# A minibinder for a YfiR/HmsC family protein

This site poses a problem of mixed chemistry: exposed hydrophobic side chains lie among arginines, asparagines and hydroxyl groups. A binder has to cover the greasy surface without depriving those polar neighbors of hydrogen-bond partners. The target is a YfiR/HmsC family protein from Sphingomonadales, possibly a single domain of it, and the binder has 72 residues.

Target sequence: MPTLTSSAAAQRSDNTIQVLGRALSFLVPPFSGSITVAIVYEPGNQASVAEAEAMQRALRSGIRAGGVTLRPRMVASNALAQLDGARVAFVTRGINYGRVSAAAGPRSILTVSSDRRCATSGQCVMSISSGGRIQILVSRAAARAANLRFNTSFLMLVTEV

Starting binder: MDENLTREEKARRALRHLRREYRRARREPADGDDLIIRKFDLVSNFITLMRYIFGGDDNDEYAEELKAILNE

Folding the sequences together gives this model.
Amino acid sequence: MPTLTSSAAAQRSDNTIQVLGRALSFLVPPFSGSITVAIVYEPGNQASVAEAEAMQRALRSGIRAGGVTLRPRMVASNALAQLDGARVAFVTRGINYGRVSAAAGPRSILTVSSDRRCATSGQCVMSISSGGRIQILVSRAAARAANLRFNTSFLMLVTEV
Amino acid sequence: MDENLTREEKARRALRHLRREYRRARREPADGDDLIIRKFDLVSNFITLMRYIFGGDDNDEYAEELKAILNE
Repeated sequence: MPTLTSSAAAQRSDNTIQVLGRALSFLVPPFSGSITVAIVYEPGNQASVAEAEAMQRALRSGIRAGGVTLRPRMVASNALAQLDGARVAFVTRGINYGRVSAAAGPRSILTVSSDRRCATSGQCVMSISSGGRIQILVSRAAARAANLRFNTSFLMLVTEV
Repeated sequence: MDENLTREEKARRALRHLRREYRRARREPADGDDLIIRKFDLVSNFITLMRYIFGGDDNDEYAEELKAILNE
């Protein structure tokens, strides 16, 4: 009788997804409908690959979060042209954040990482950290560089860096 | 009942509703990060209502009161 016992990691991934999808409604204009999330990973980095696989499993073939359906696409760091068509990039730990942000910014892709340092260094638009309670950090500089704007009330829900 | 309210009265009603719901959510123990998700939903609903009241654009007029509620 396994009442499904969510591991802490599985619960954090699900909550991260629910927060991410809801954040997209605060963009101006909001994202809506089916949104491709590029899960960007470094093939030679075990931690990056493990995080990417966990996110892919959590998103399955698509999951409803807020006003969007989030669908995964695995994108290797050596194939960043495959970011085309994605609106969100989940940037895994252990990857060169700067390279990913340089590819994502001109495409107006919202970059998000589990690593606080991605947002605090201005390389990701958002960091959703899960080392306990969820904390959401937003870099307005990175958002501006990607031509993304959030509703003012959203900024009251997050920590600006 | 809403047809005779001013836009300000409608906005104040929306703020009182949000404050009540947020207070309720804070008092209940939550599994994991349910409060954060509920907070996002409450603010999203508030923004949607404010857009209806004020004709579709962002309205910052009540931002400080929203901030005060969220920081209680």

All structures and binding effects here come from computation, and none is an experimental result. Each mutant is built on the running best and compared with it.

## Helix 2 and the loop that follows

The first mutant is D33→E/D58→E. Binder D33 hydrogen-bonds to target N15 and the I134 backbone, while D58 hydrogen-bonds to target N151. Predicted binding is essentially unchanged, so the starting design stays. E33 has no steady contact, but E58 forms a salt bridge with target R149 and hydrogen-bonds to T152. The loss and gain may offset each other.

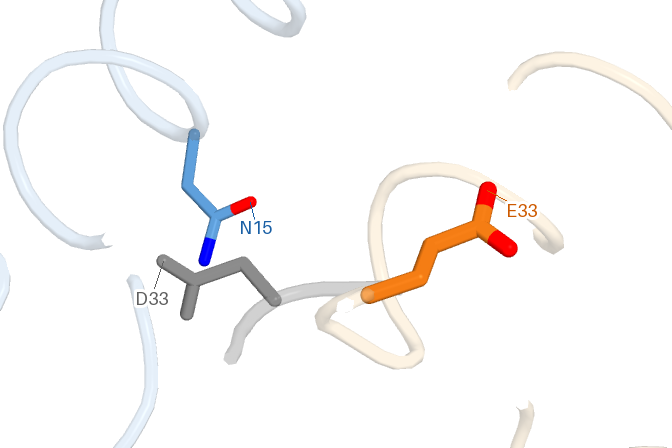
D33→E near target N15, with the old binder laid onto the new pose; in close-ups, old side chains are gray, new ones orange and target residues blue. Only one of the repeated predictions is pictured each time, with dashes for its possible hydrogen bonds; a bond that most other predictions lack is treated as absent in the text.

In F40→I/L66→M, the original phenylalanine lies against target R22, A23, F26, I136, F154 and L157, and the leucine against S153 and M156. The mutant scores level with the running best and is set aside. I40 touches target V19, R22, F26 and L157, and M66 keeps the leucine's partners. An aromatic ring seems dispensable at 40.

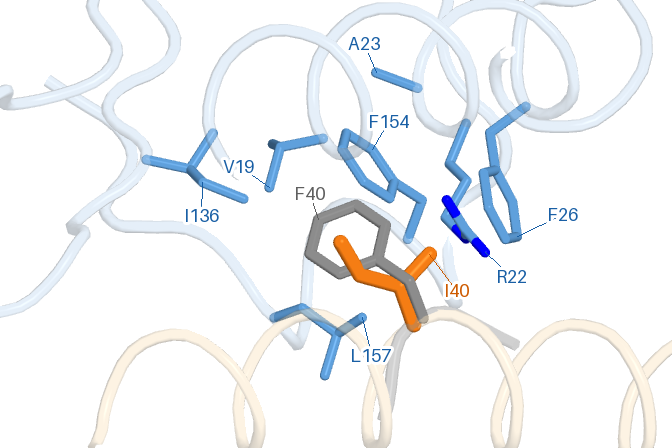
F40→I among target V19, R22, F26, F154 and L157.

I37→L changes a residue resting on target R22. Predicted affinity holds steady, and isoleucine stays. Leucine also reaches target Q18 and V19, but a wider footprint need not bring a benefit.

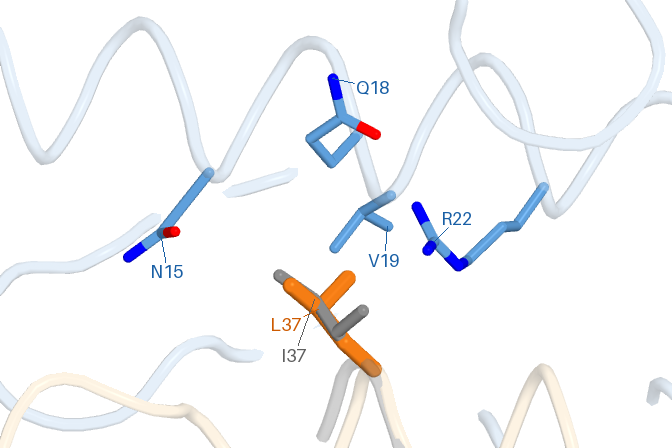
I37→L beside target Q18, V19 and R22.

D41→S replaces the salt-bridge partner of target R22. The modelled interface is about as good as before, and the swap is not kept. Serine hydrogen-bonds to the same arginine, so a neutral polar partner appears sufficient.

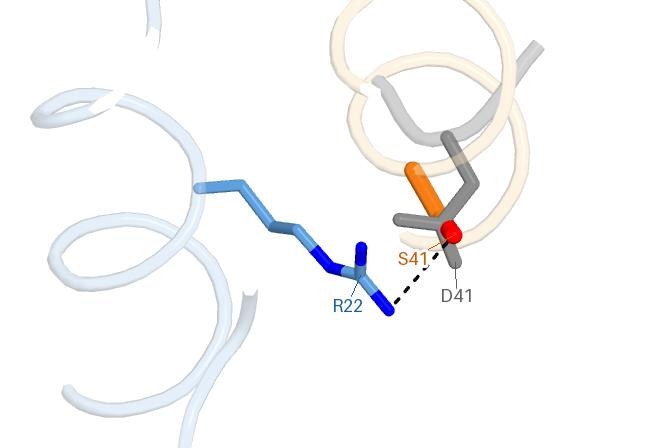
D41→S beside target R22.

## Facing the target's T152–L157 helix

A63→D alters a helix 3 residue that only grazes target M156. Predicted affinity rises, making this the running best. The aspartate hydrogen-bonds to target T152 and packs against M156. It probably helps by reaching a hydroxyl group to which alanine's methyl can offer no hydrogen bond.

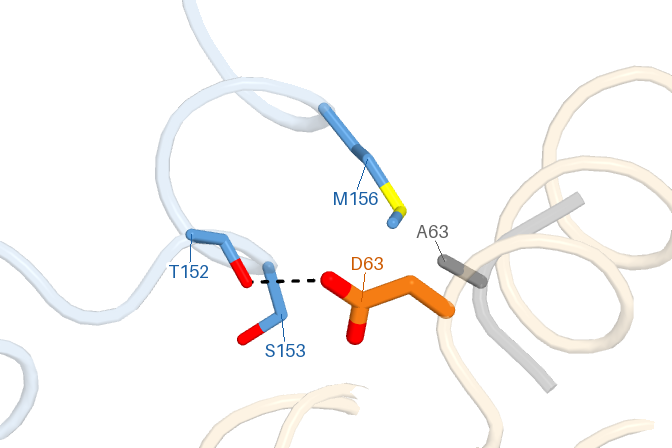
A63→D near target T152, S153 and M156.

Next comes D60→S, at a loop position in marginal contact with target T152. The swap is computed to be favorable and is carried forward. Serine makes just as little contact, but its neighbors rearrange: binder D57 gains packing on target V28 and a backbone hydrogen bond to N151, while D58 loses its bond to N151. Removing a charge from this acidic loop may let it settle differently.

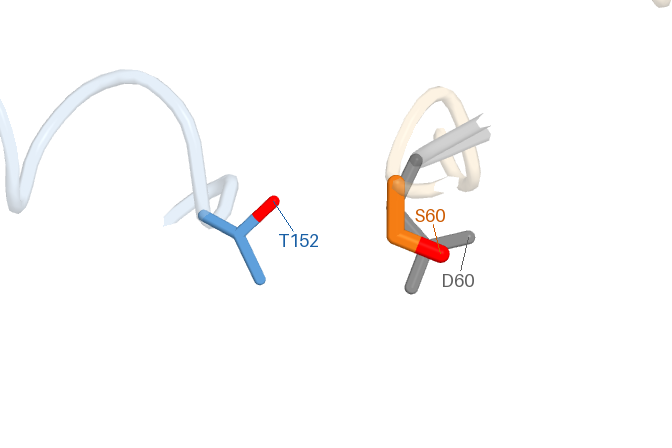
D60→S near target T152.

K67→R exchanges a lysine that lies against target M156. Predicted binding is unchanged, and lysine remains. Arginine packs on the same methionine, presumably because both residues have a long aliphatic stem.

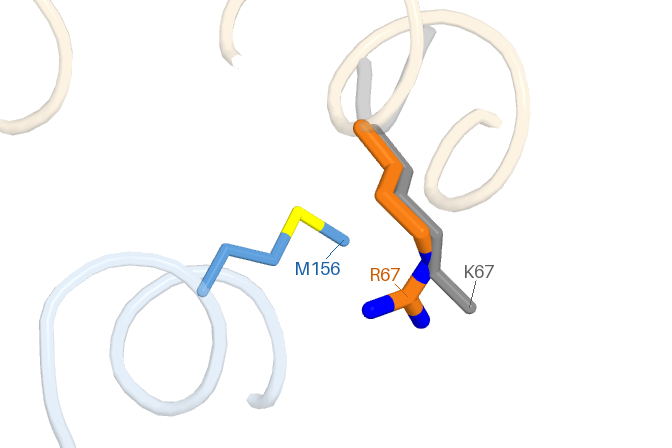
K67→R beside target M156.

K39→R makes the same exchange in helix 2, where lysine packs on target L157. The modelled interface deteriorates, and the mutant is dropped. R39 has no steady contact, and binder D57 and N59 lose their hydrogen bonds to target N151. The broad guanidinium group may fit poorly here, showing how a conservative swap depends on its surroundings.

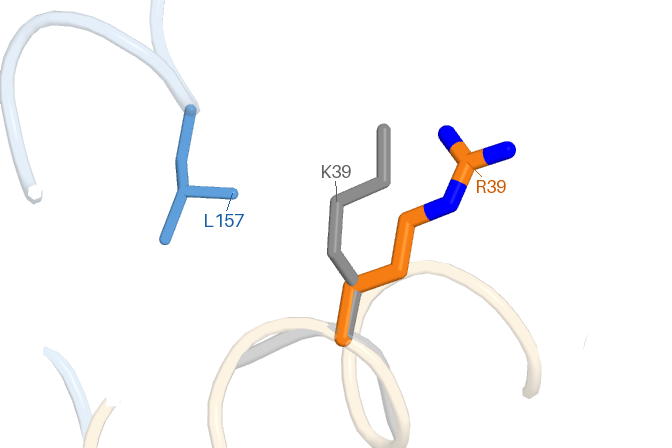
K39→R near target L157.

## Along the two binding helices

In G32→P/I47→V, the glycine scarcely meets target R133, while the isoleucine contacts F26 and N151. This mutant scores above the running best and replaces it. P32 packs on target R133, and V47 retains both of isoleucine's partners. Proline may steady the start of helix 2, and valine may fit more easily, but their contributions cannot be separated.

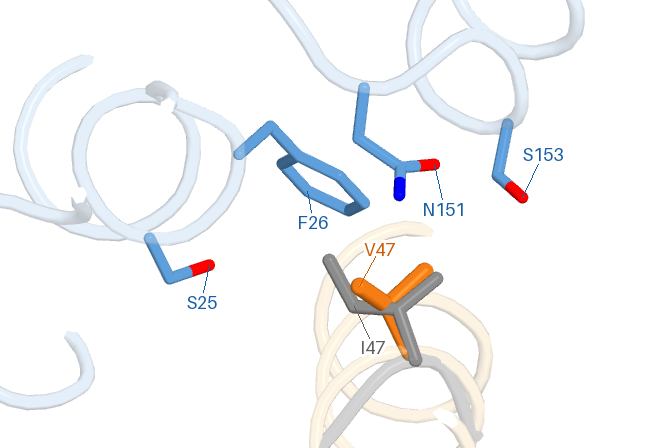
I47→V among target S25, F26, N151 and S153.

I36→L/F40→L concerns the hydrophobic center. Binder I36 touches target I134, and F40 now touches V19, R22, I136, F154 and L157. Predicted affinity hardly moves, so neither swap is kept. The leucines preserve all these contacts, again suggesting that hydrophobic bulk matters more than exact shape at 40.

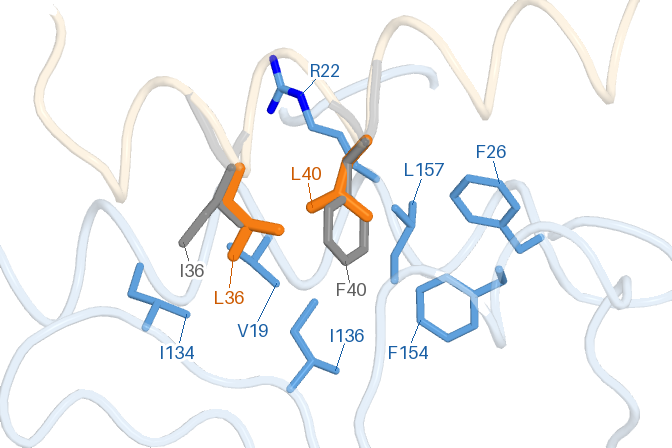
I36→L/F40→L among target V19, R22, I134, I136, F154 and L157.

E64→P changes a helix 3 residue with no steady target contact. Predicted affinity falls sharply, and the swap is rejected. P64 makes no steady contact either, so the contacts do not explain the result. Proline lacks an amide hydrogen and may distort the helix that presents binder D63, L66 and K67.

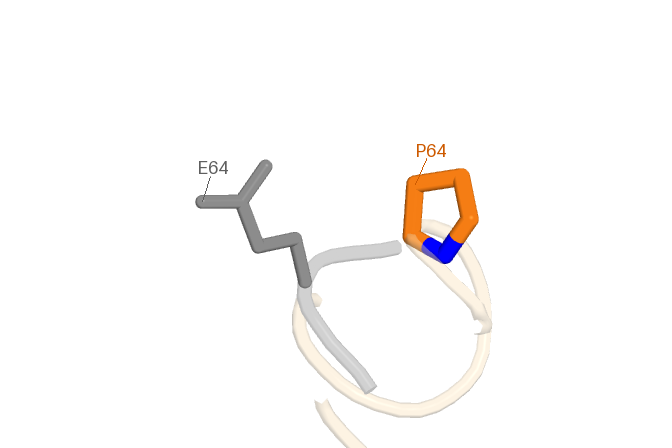
E64→P, with the old binder laid onto the new pose and no target residue close enough to draw.

## The target's N151 region and neighboring surfaces

N59→F replaces a loop residue that hydrogen-bonds to target N151 and S153. The mutant scores about even with the running best, which stands. The ring packs against N151, perhaps compensating for the lost hydrogen bonds.

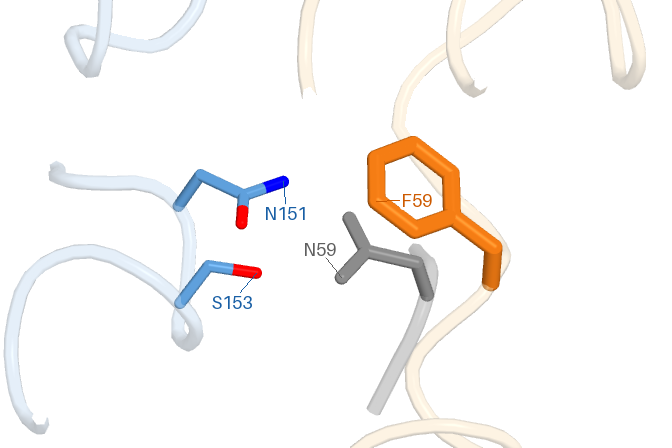
N59→F near target N151 and S153.

R51→Y/N59→M changes that asparagine again, along with an arginine that hydrogen-bonds to the backbone of target S25 and L27 and packs on P30. Predicted binding is greatly reduced, and the pair is discarded. Y51 keeps only the P30 contact, M59 just brushes N151, and binder S44 loses its bond to target S25. Since 59 tolerates phenylalanine, suspicion falls on losing arginine's backbone bonds, although neither swap is tested alone.

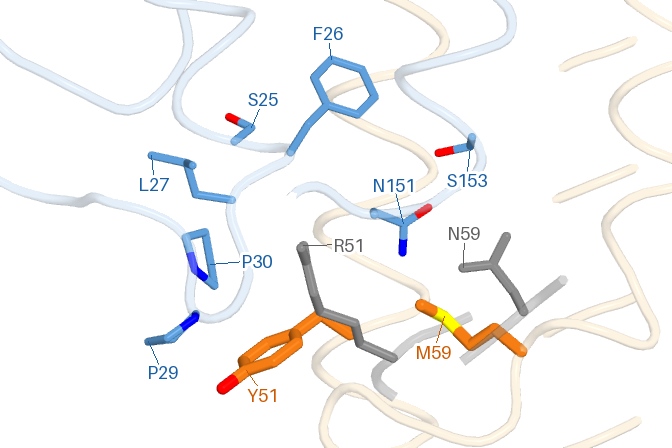
R51→Y/N59→M near target S25, L27, P30, N151 and S153.

K67→R returns on the updated running best, where lysine still contacts target M156. Once more predicted binding is unchanged, and lysine stays. Arginine makes the same contact, supporting the idea that the two are interchangeable here.

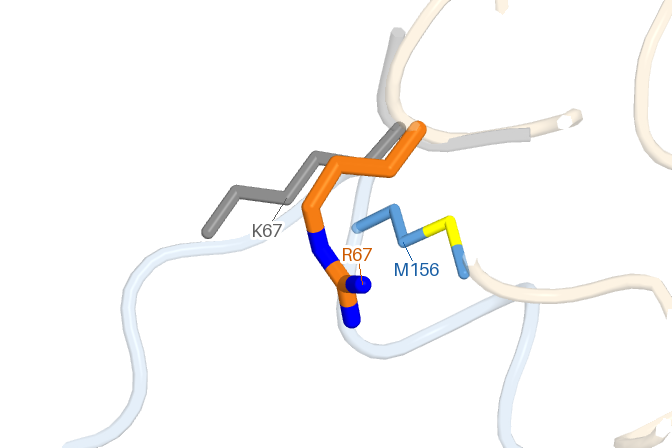
K67→R next to target M156.

In I37→V/R51→Q, the isoleucine packs on target Q18 and R22, and the arginine grips the S25 and L27 backbone. The mutant scores far below the running best and is abandoned. V37 keeps its partners, but Q51 only skims target N151, and binder V47 and D57 lose packing contacts. Glutamine may be too short to stand in for arginine. Both mutants lacking R51 fare badly, which implicates that position without isolating it.

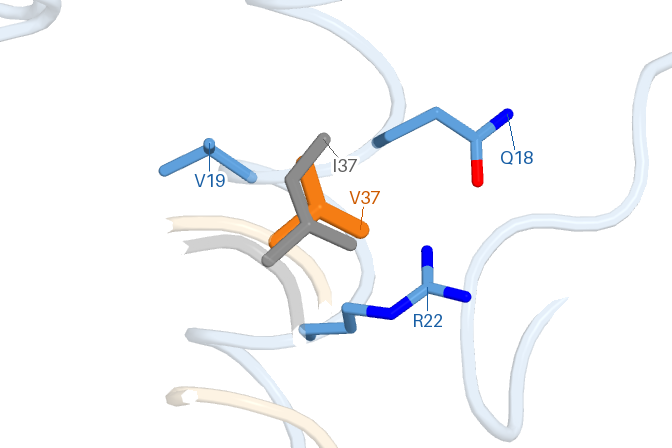
I37→V beside target Q18, V19 and R22.

V47→T trades a methyl for a hydroxyl on a residue touching target F26 and N151. The swap is computed to be unfavorable, so valine remains. Threonine keeps those contacts and hydrogen-bonds to target S153, while binder N59 loses its bonds to N151 and S153. Those losses may not suffice as an explanation, given N59→F; burying a hydroxyl beside target F26 probably carries its own cost.

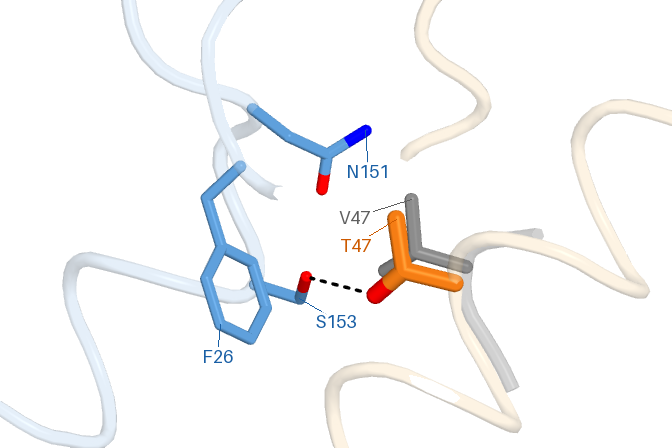
V47→T among target F26, N151 and S153.

I36→L, this time alone, changes the residue packed on target I134. Predicted affinity stays about the same, and isoleucine is retained. Leucine reaches target I136 as well, but either isomer seems to cover this patch adequately.

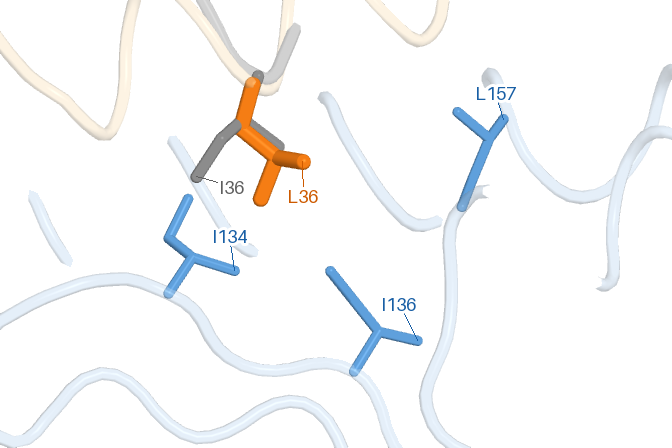
I36→L near target I134, I136 and L157.

## The whole interface

The overall best design carries G32→P/I47→V/D60→S/A63→D. It scores far above the starting binder, and its interface is predicted with confidence.

Final binder: MDENLTREEKARRALRHLRREYRRARREPADPDDLIIRKFDLVSNFVTLMRYIFGGDDNSEYDEELKAILNE

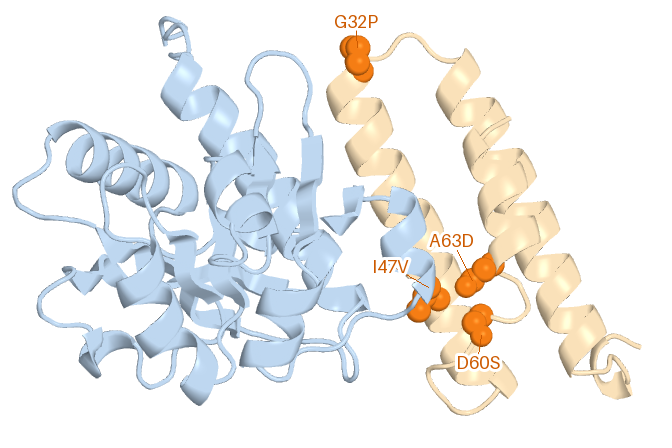
The final complex, with the target pale blue, the binder pale orange and side chains that differ from the start as orange spheres.

The predictions favor a hydrophobic stripe on binder helix 2, with positions 36, 37, 40, 43 and 47 covering target I134, the stem of R22, F154, L157 and F26. Leucine is tolerated at 36, 37 and 40, while 47 prefers valine to polar threonine. On helix 3, binder L66, L70 and either lysine or arginine at 67 cover target M156.

Around this core, the predictions favor aspartate at binder 63 for target T152, serine over aspartate at 60, and lysine at 39 against target L157. Arginine at 51, bonded to the target backbone, appears especially worth keeping, and proline at 32 is beneficial at least as part of a pair with valine at 47. Binder 41 accepts aspartate or serine opposite target R22, and 59 accepts asparagine or phenylalanine. The predictions argue against arginine at 39, threonine at 47, replacing R51 and, emphatically, proline at 64 within helix 3.